User: The target is a bacterial RiboL-PSP-HEPN domain-containing protein, or possibly one domain of it.

Target sequence: MKKDYSERSDLEKIKSNWNKVNGLYERKEWSTVILRASTSVELSANLVIRNELQNNKNNDSDFVSHLLIWANGIRGKFDKLLIPIFKGSDFEKELKKLNTKAQNINQERNSIAHSGQFKEKSTAEKIIKESQLIIETLIKQYHKDFELKKILEK

Starting minibinder sequence: MKKRFGAKLEEWAEKIYDENLPALKKDPEKYEKVKSLYEERKKKEPEYDEKFLFGVMIALYFAN

Here is the predicted structure of the unmutated complex.
Amino acid sequence: MKKDYSERSDLEKIKSNWNKVNGLYERKEWSTVILRASTSVELSANLVIRNELQNNKNNDSDFVSHLLIWANGIRGKFDKLLIPIFKGSDFEKELKKLNTKAQNINQERNSIAHSGQFKEKSTAEKIIKESQLIIETLIKQYHKDFELKKILEK
Amino acid sequence: MKKRFGAKLEEWAEKIYDENLPALKKDPEKYEKVKSLYEERKKKEPEYDEKFLFGVMIALYFAN
């Protein structure tokens, strides 16, 4: 019997990471904000992929875990898993718009991690906005009332 | 040369392929959708083993 995916632990992890993004933003740690926000985006992608493949498609949980390794990072998870999973669905068009933003987040994260670039407040704020949109849109597929803490004032 | 991603992932994907391909071929609409996904992925990453890649696409599309 395949083990159903319970998302509660991963939802708590997403919210916890988002609280850390808020704290980093308050401390003006712009580059670290981007790194942590990108992690939050990747965790939300993982949650959707596990729900779709384990709960909706009834795949073995160990198989899905190995797929998540194969589809590494934000780019891999969107390109190799999310977009194919929703191909032909009503959500496909919206997901492709989110993918454009996800790739920008991934590029900013990589420039910090691989090139040591320092980032400015405006970039961190853009990444916060894009990350929140992606996370909320993805999670609302399963939890219509899901909201993250609003970090930016206005 | 074909890319390797660990024997366990390959075994699962190949099992999915073997178990589902006969039924899939009897449903032309579903077969063409999975084949379309496979062809798109194959173009982007032609170094992947075909049975593995097709098996993964079945898993992403097919409700078990």

Advisor: All structures and binding outcomes here come from computation, and none is measured.

User: The starting binder is the template until a trial improves on it. If we make p.Lys44Asp, do we lose predicted affinity?

Advisor: No, predicted affinity is kept, and the template stays. Lys44, in the binder's second helix, forms a salt bridge with target Asp79. Aspartate has no steady contact, and binder Arg41 loses its bridge to Asp79 too. These charge pairs seem dispensable here.

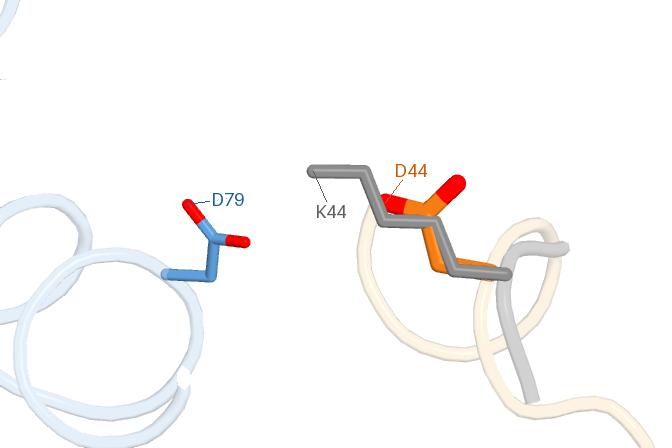
The p.Lys44Asp site with target Asp79, showing the old side chain in gray, the new in orange and the target in blue. In every panel, a dashed line is a polar contact in that particular model; the description keeps to bonds found in a majority of the models.

User: Pick the right word for the p.Ala13Phe variant's predicted binding: stronger or weaker?

Advisor: Much weaker. Ala13, in the binder's first helix, only grazes target Phe63. With phenylalanine, no reliable bound arrangement emerges, so contacts cannot be compared. There is probably too little room for a ring.

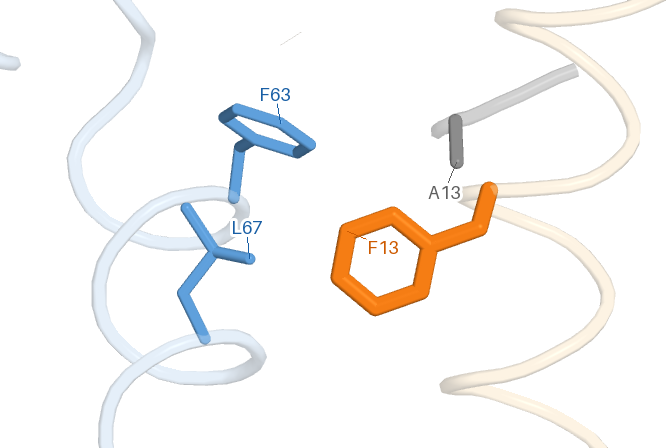
The p.Ala13Phe site with target Phe63 and Leu67.

User: Does p.Leu9Phe give this binder better predicted affinity than the template has?

Advisor: Yes, better predicted affinity, so it becomes the template. Leu9, in the first helix, lies against target Phe63, His66, Leu67 and Trp70. Phenylalanine meets His66, Ile69 and Trp70 as the binder shifts. Binder Arg41 and Met57 also reach Trp70, while some contacts elsewhere lapse. A broad ring may suit this largely aromatic surface, though the shift blurs the cause.

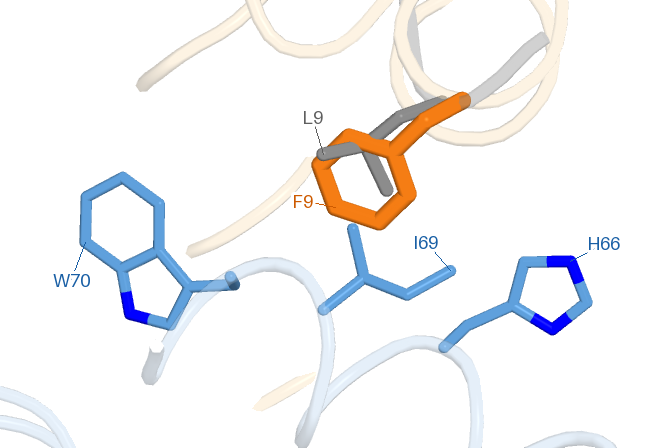
The p.Leu9Phe site with target His66, Ile69 and Trp70, the old binder laid onto the new pose.

User: Can you tell me whether p.Tyr61Gln loses or gains affinity relative to the template?

Advisor: It gains predicted affinity and is carried forward. Tyr61, in the third helix, has no steady target contact, whereas glutamine hydrogen-bonds to the backbone of target Pro84. The binder shifts again, and its Phe9 trades target Ile69 for Phe63 and Leu67. Shedding a bulky ring may matter as much as the new bond.

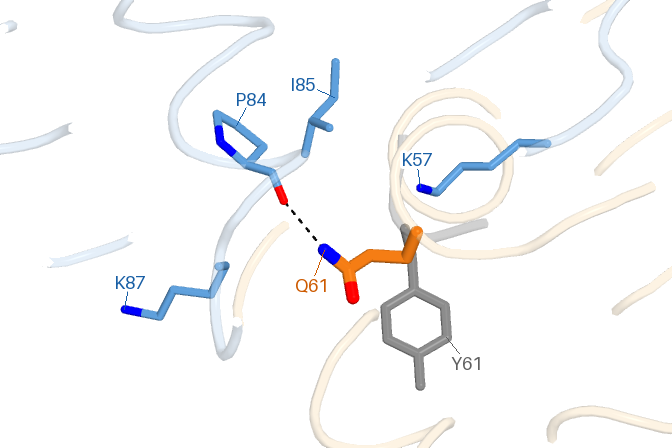
The p.Tyr61Gln site with target Lys57, Pro84, Ile85 and Lys87, the old binder laid onto the new pose.

User: If we make p.Asn64Tyr, do we lose affinity?

Advisor: No, modelled affinity holds, and the template is unchanged. Asn64, the binder's last residue, hydrogen-bonds to target Asn59 and, backbone to backbone, to Lys57. Tyrosine loses the Lys57 bond but keeps the one to Asn59 and rests against that residue, perhaps an even exchange.

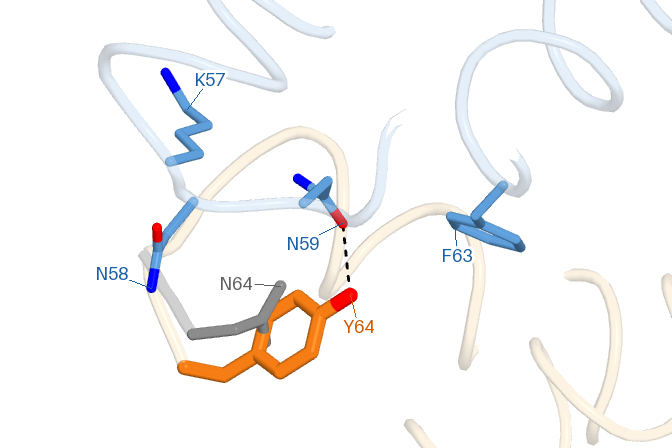
The p.Asn64Tyr site with target Lys57, Asn58, Asn59 and Phe63.

User: Is predicted binding stronger or weaker with p.Val56Pro?

Advisor: Far weaker. Val56, in the third helix, nestles against target Leu67 and Trp70, while proline only brushes Phe63 and Leu67. Binder Phe9 and Tyr48 also lose their packing with Trp70, and binder Ala13 with Phe63. Proline lacks the backbone hydrogen a helix needs, so it probably distorts this central stretch.

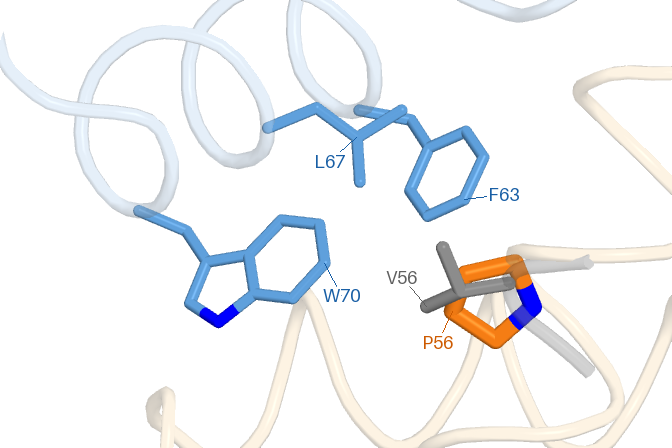
The p.Val56Pro site with target Phe63, Leu67 and Trp70.

User: Does p.Val56Arg give better affinity than the template has?

Advisor: No, far poorer predicted affinity, so valine stays. The variant has no dependable placement on the target. A long, charged side chain is likely a bad match for the nonpolar spot valine fills beside target Leu67 and Trp70.

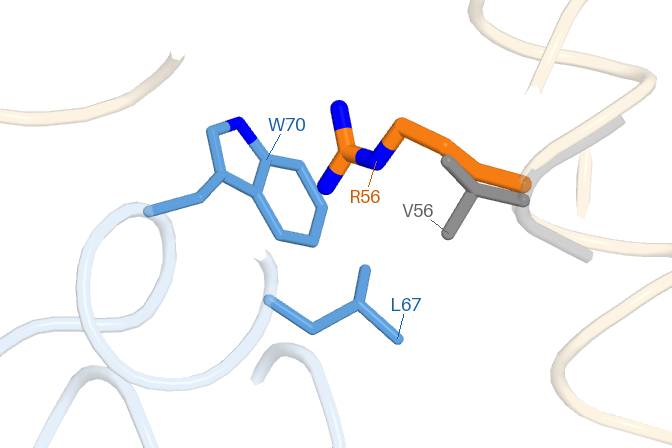
The p.Val56Arg site with target Leu67 and Trp70, the variant laid onto the earlier design's pose.

User: Does the p.Phe5Tyr variant lose or gain affinity relative to the template?

Advisor: Neither gain nor loss is predicted, so it is not adopted. Phe5, in a loop near the binder's start, has no stable target contact in this template. Tyrosine leans on target Trp70, and binder Gln61 adds a hydrogen bond to the backbone of target Ile85. The added contacts bring no evident benefit.

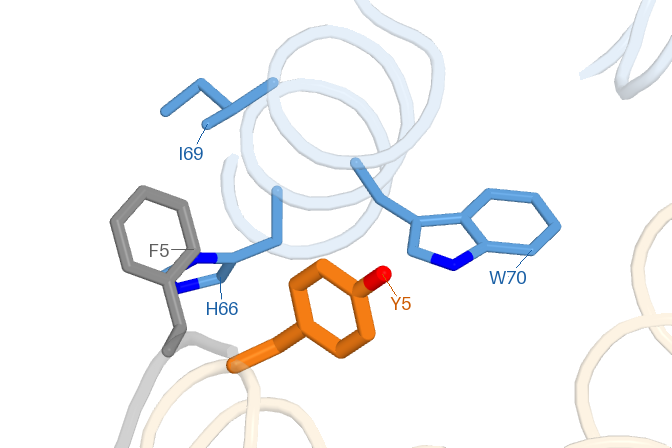
The p.Phe5Tyr site with target His66, Ile69 and Trp70.

User: If we make p.Gln61Met, do we lose affinity?

Advisor: No, computed affinity is about the same, and glutamine stays. Methionine gives up the hydrogen bond to target Pro84 and only skims Lys57. Binder Leu60 loses Pro84, while binder Glu40 gains a salt bridge to target Lys87 and binder Tyr48 a hydrogen bond to target Lys80. Glutamine's bond therefore looks replaceable, at least with another flexible side chain.

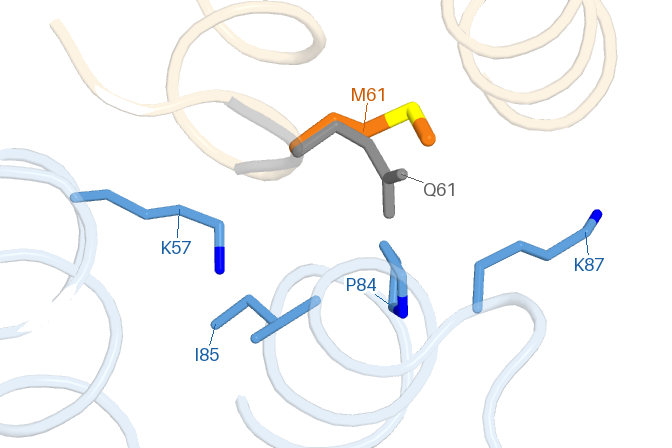
The p.Gln61Met site with target Lys57, Pro84, Ile85 and Lys87.

User: Which word fits the p.Leu37Ala variant's binding: stronger or weaker?

Advisor: Weaker, by prediction. Leu37, in the second helix, covers target Pro84 and Lys87, whereas alanine scarcely reaches Lys87. A new salt bridge from binder Glu40 to Lys87 does not make up the difference. Leucine's nonpolar bulk seems useful against the proline ring and the lysine's carbon chain.

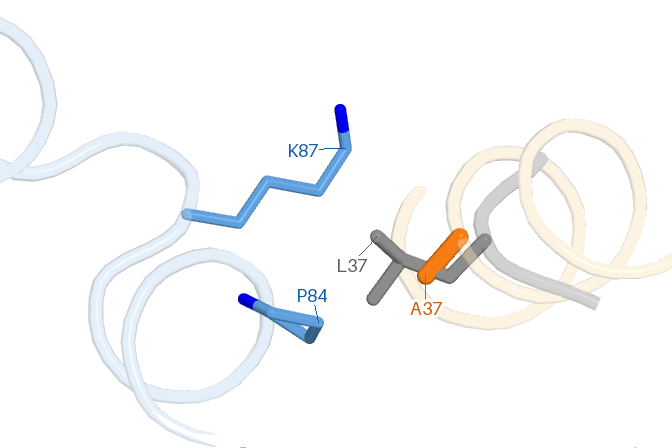
The p.Leu37Ala site with target Pro84 and Lys87.

User: Does p.Ala59Thr improve on the template's affinity?

Advisor: No, predicted affinity is about equal, so alanine remains. Ala59, in the third helix, touches target Phe63 and hydrogen-bonds through its backbone to target Asn59. Threonine keeps the Phe63 contact without that bond, suggesting that a little extra size is tolerated.

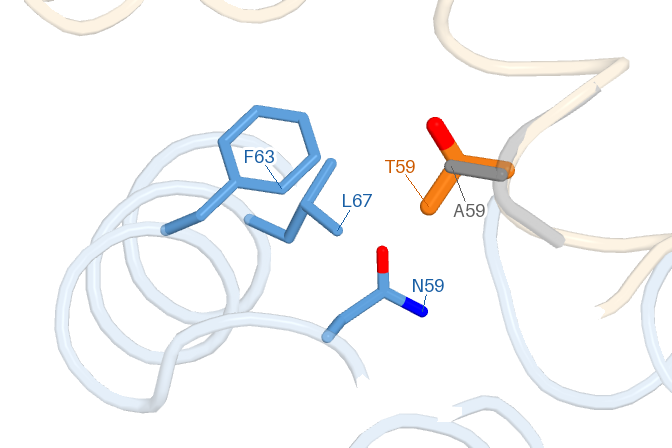
The p.Ala59Thr site with target Asn59, Phe63 and Leu67.

User: Would p.Trp12Lys lose or gain affinity relative to the template?

Advisor: It gains predicted affinity and becomes the template. Trp12, in the first helix, lies against target Asp60, Asp62 and Phe63. Lysine keeps the Phe63 contact and forms a salt bridge with Asp60, while binder Gln61 adds a hydrogen bond to the backbone of target Ile85. Lysine plausibly suits this mixed patch, offering a carbon chain to the ring and a positive tip to the acid.

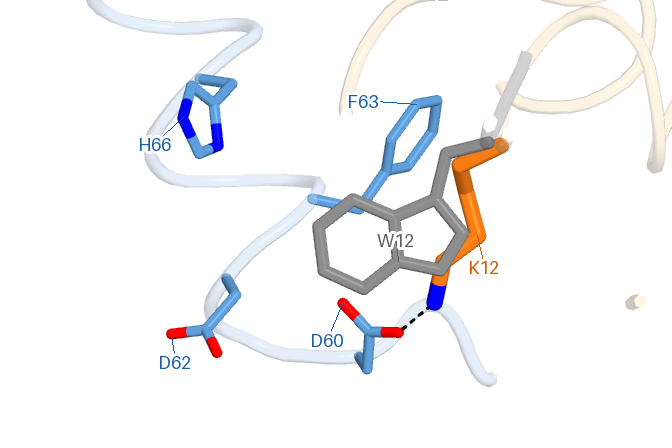
The p.Trp12Lys site with target Asp60, Asp62, Phe63 and His66.

User: If we make p.Tyr48Ile, do we lose affinity?

Advisor: No, affinity is expected to hold, and the template stays. Tyr48, in the loop before the third helix, both rests against target Trp70 and hydrogen-bonds to it. Isoleucine keeps only the nonpolar contact, and binder Leu60 loses target Pro84. Covering Trp70 may be enough without the bond.

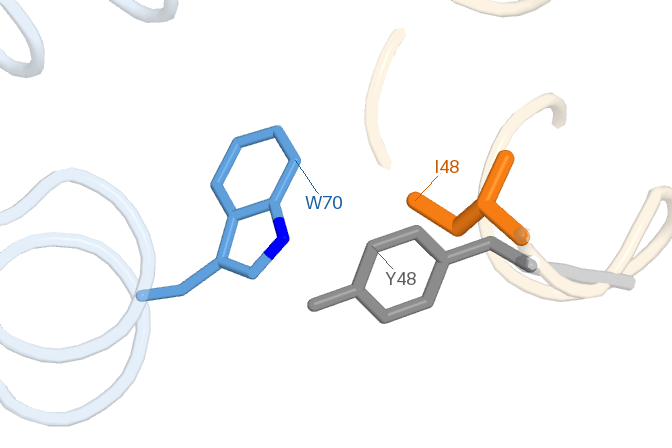
The p.Tyr48Ile site with target Trp70.

User: Pick the word for binding with p.Gln61Phe: stronger or weaker?

Advisor: Weaker in the prediction. Glutamine's hydrogen bonds to the backbone of target Pro84 and Ile85 give way to glancing contacts with those residues, Lys57 and Lys87. As with methionine, binder Leu60 loses Pro84 and binder Glu40 pairs with Lys87. Since tyrosine also trails glutamine while methionine matches it, a stiff aromatic ring is the likelier problem.

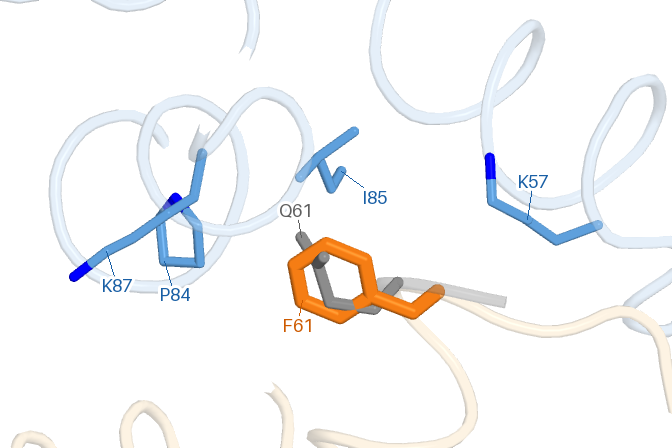
The p.Gln61Phe site with target Lys57, Pro84, Ile85 and Lys87.

User: Does p.Phe52Leu give better affinity than the template has?

Advisor: No, modelled affinity is about equal, so phenylalanine stays. Phe52, in the third helix, contacts target Trp70, while leucine has no lasting partner. Binder Phe9 loses Trp70 too, and hydrogen bonds from binder Lys33 to target Lys87 and binder Ala59 to target Asn59 disappear. The contacts don't explain why this costs so little.

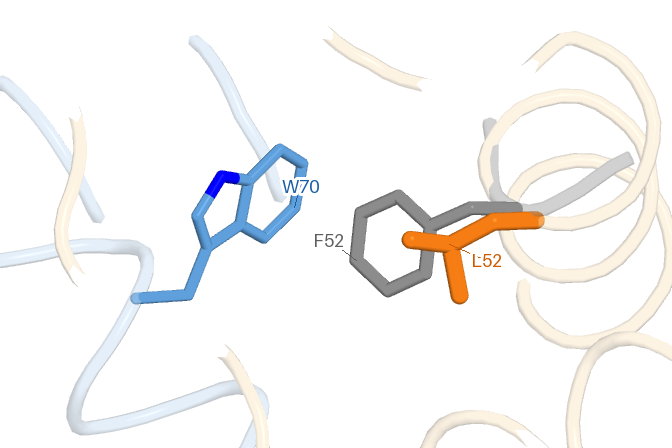
The p.Phe52Leu site with target Trp70.

User: Tell me whether p.Glu45Pro loses or gains affinity relative to the template.

Advisor: It loses predicted affinity. Glu45, in the loop after the second helix, forms a salt bridge with target Lys80. Proline has no steady contact, and binder Arg41 and Lys44 lose their bridges to target Asp79. Those two go without evident cost in the p.Lys44Asp trial, so the lost Lys80 pairing or a stiffened loop is the more probable cause.

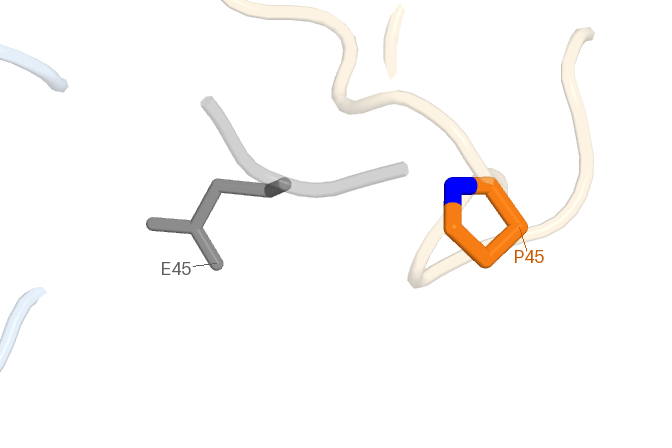
The p.Glu45Pro site, with the old binder laid onto the new pose and no target residue near enough to draw.

User: If we make p.Glu40Asp, do we lose affinity?

Advisor: No, predicted affinity is kept, and the template stands. Glu40, in the second helix, has only marginal contact with target Lys87, and the shorter aspartate has no steady contact. Binder Ala59 also loses its backbone bond to target Asn59. Neither interaction appears to contribute much.

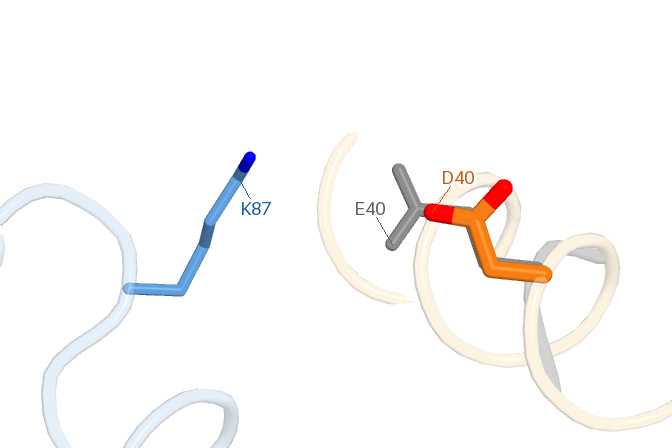
The p.Glu40Asp site with target Lys87.

User: Which design is best overall?

Advisor: The one carrying p.Leu9Phe + p.Trp12Lys + p.Tyr61Gln. It is predicted to bind far better than the starting binder, with a confidently modelled interface.

Its sequence is: MKKRFGAKFEEKAEKIYDENLPALKKDPEKYEKVKSLYEERKKKEPEYDEKFLFGVMIALQFAN

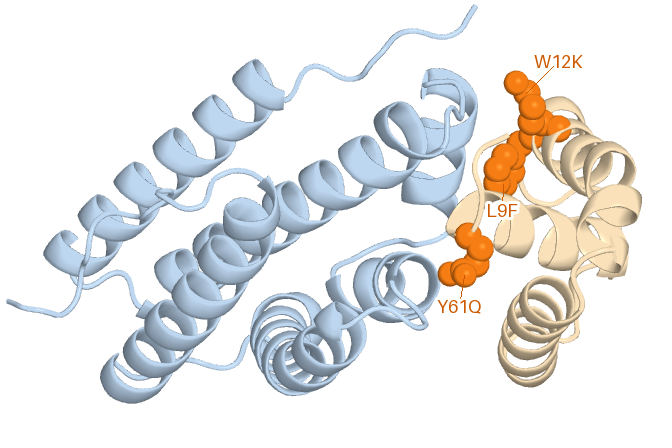
The whole final complex, with the target pale blue, the binder pale orange and side chains that differ from the start as orange spheres.

User: What does this target want from a binder?

Advisor: The predictions favor close nonpolar cover of target Phe63, Leu67 and Trp70, with an aromatic ring at binder position 9, a compact hydrophobic residue like valine at 56 and a small one at 13. On the neighboring patch, they favor leucine's bulk at binder position 37, against target Pro84 and Lys87. Binder Leu60 also sits against target Leu53, Leu81, Pro84 and Ile85, though no trial replaces it.

Around these patches, they favor lysine at binder position 12, pairing with target Asp60, a flexible glutamine or methionine at 61, and glutamate at 45, facing target Lys80. Binder positions 5, 40, 44, 48, 52, 59 and 64 each tolerate the one replacement tried. The predictions argue against aromatic rings at 13 or 61, arginine or proline at 56, proline at 45 and trimming 37 to alanine.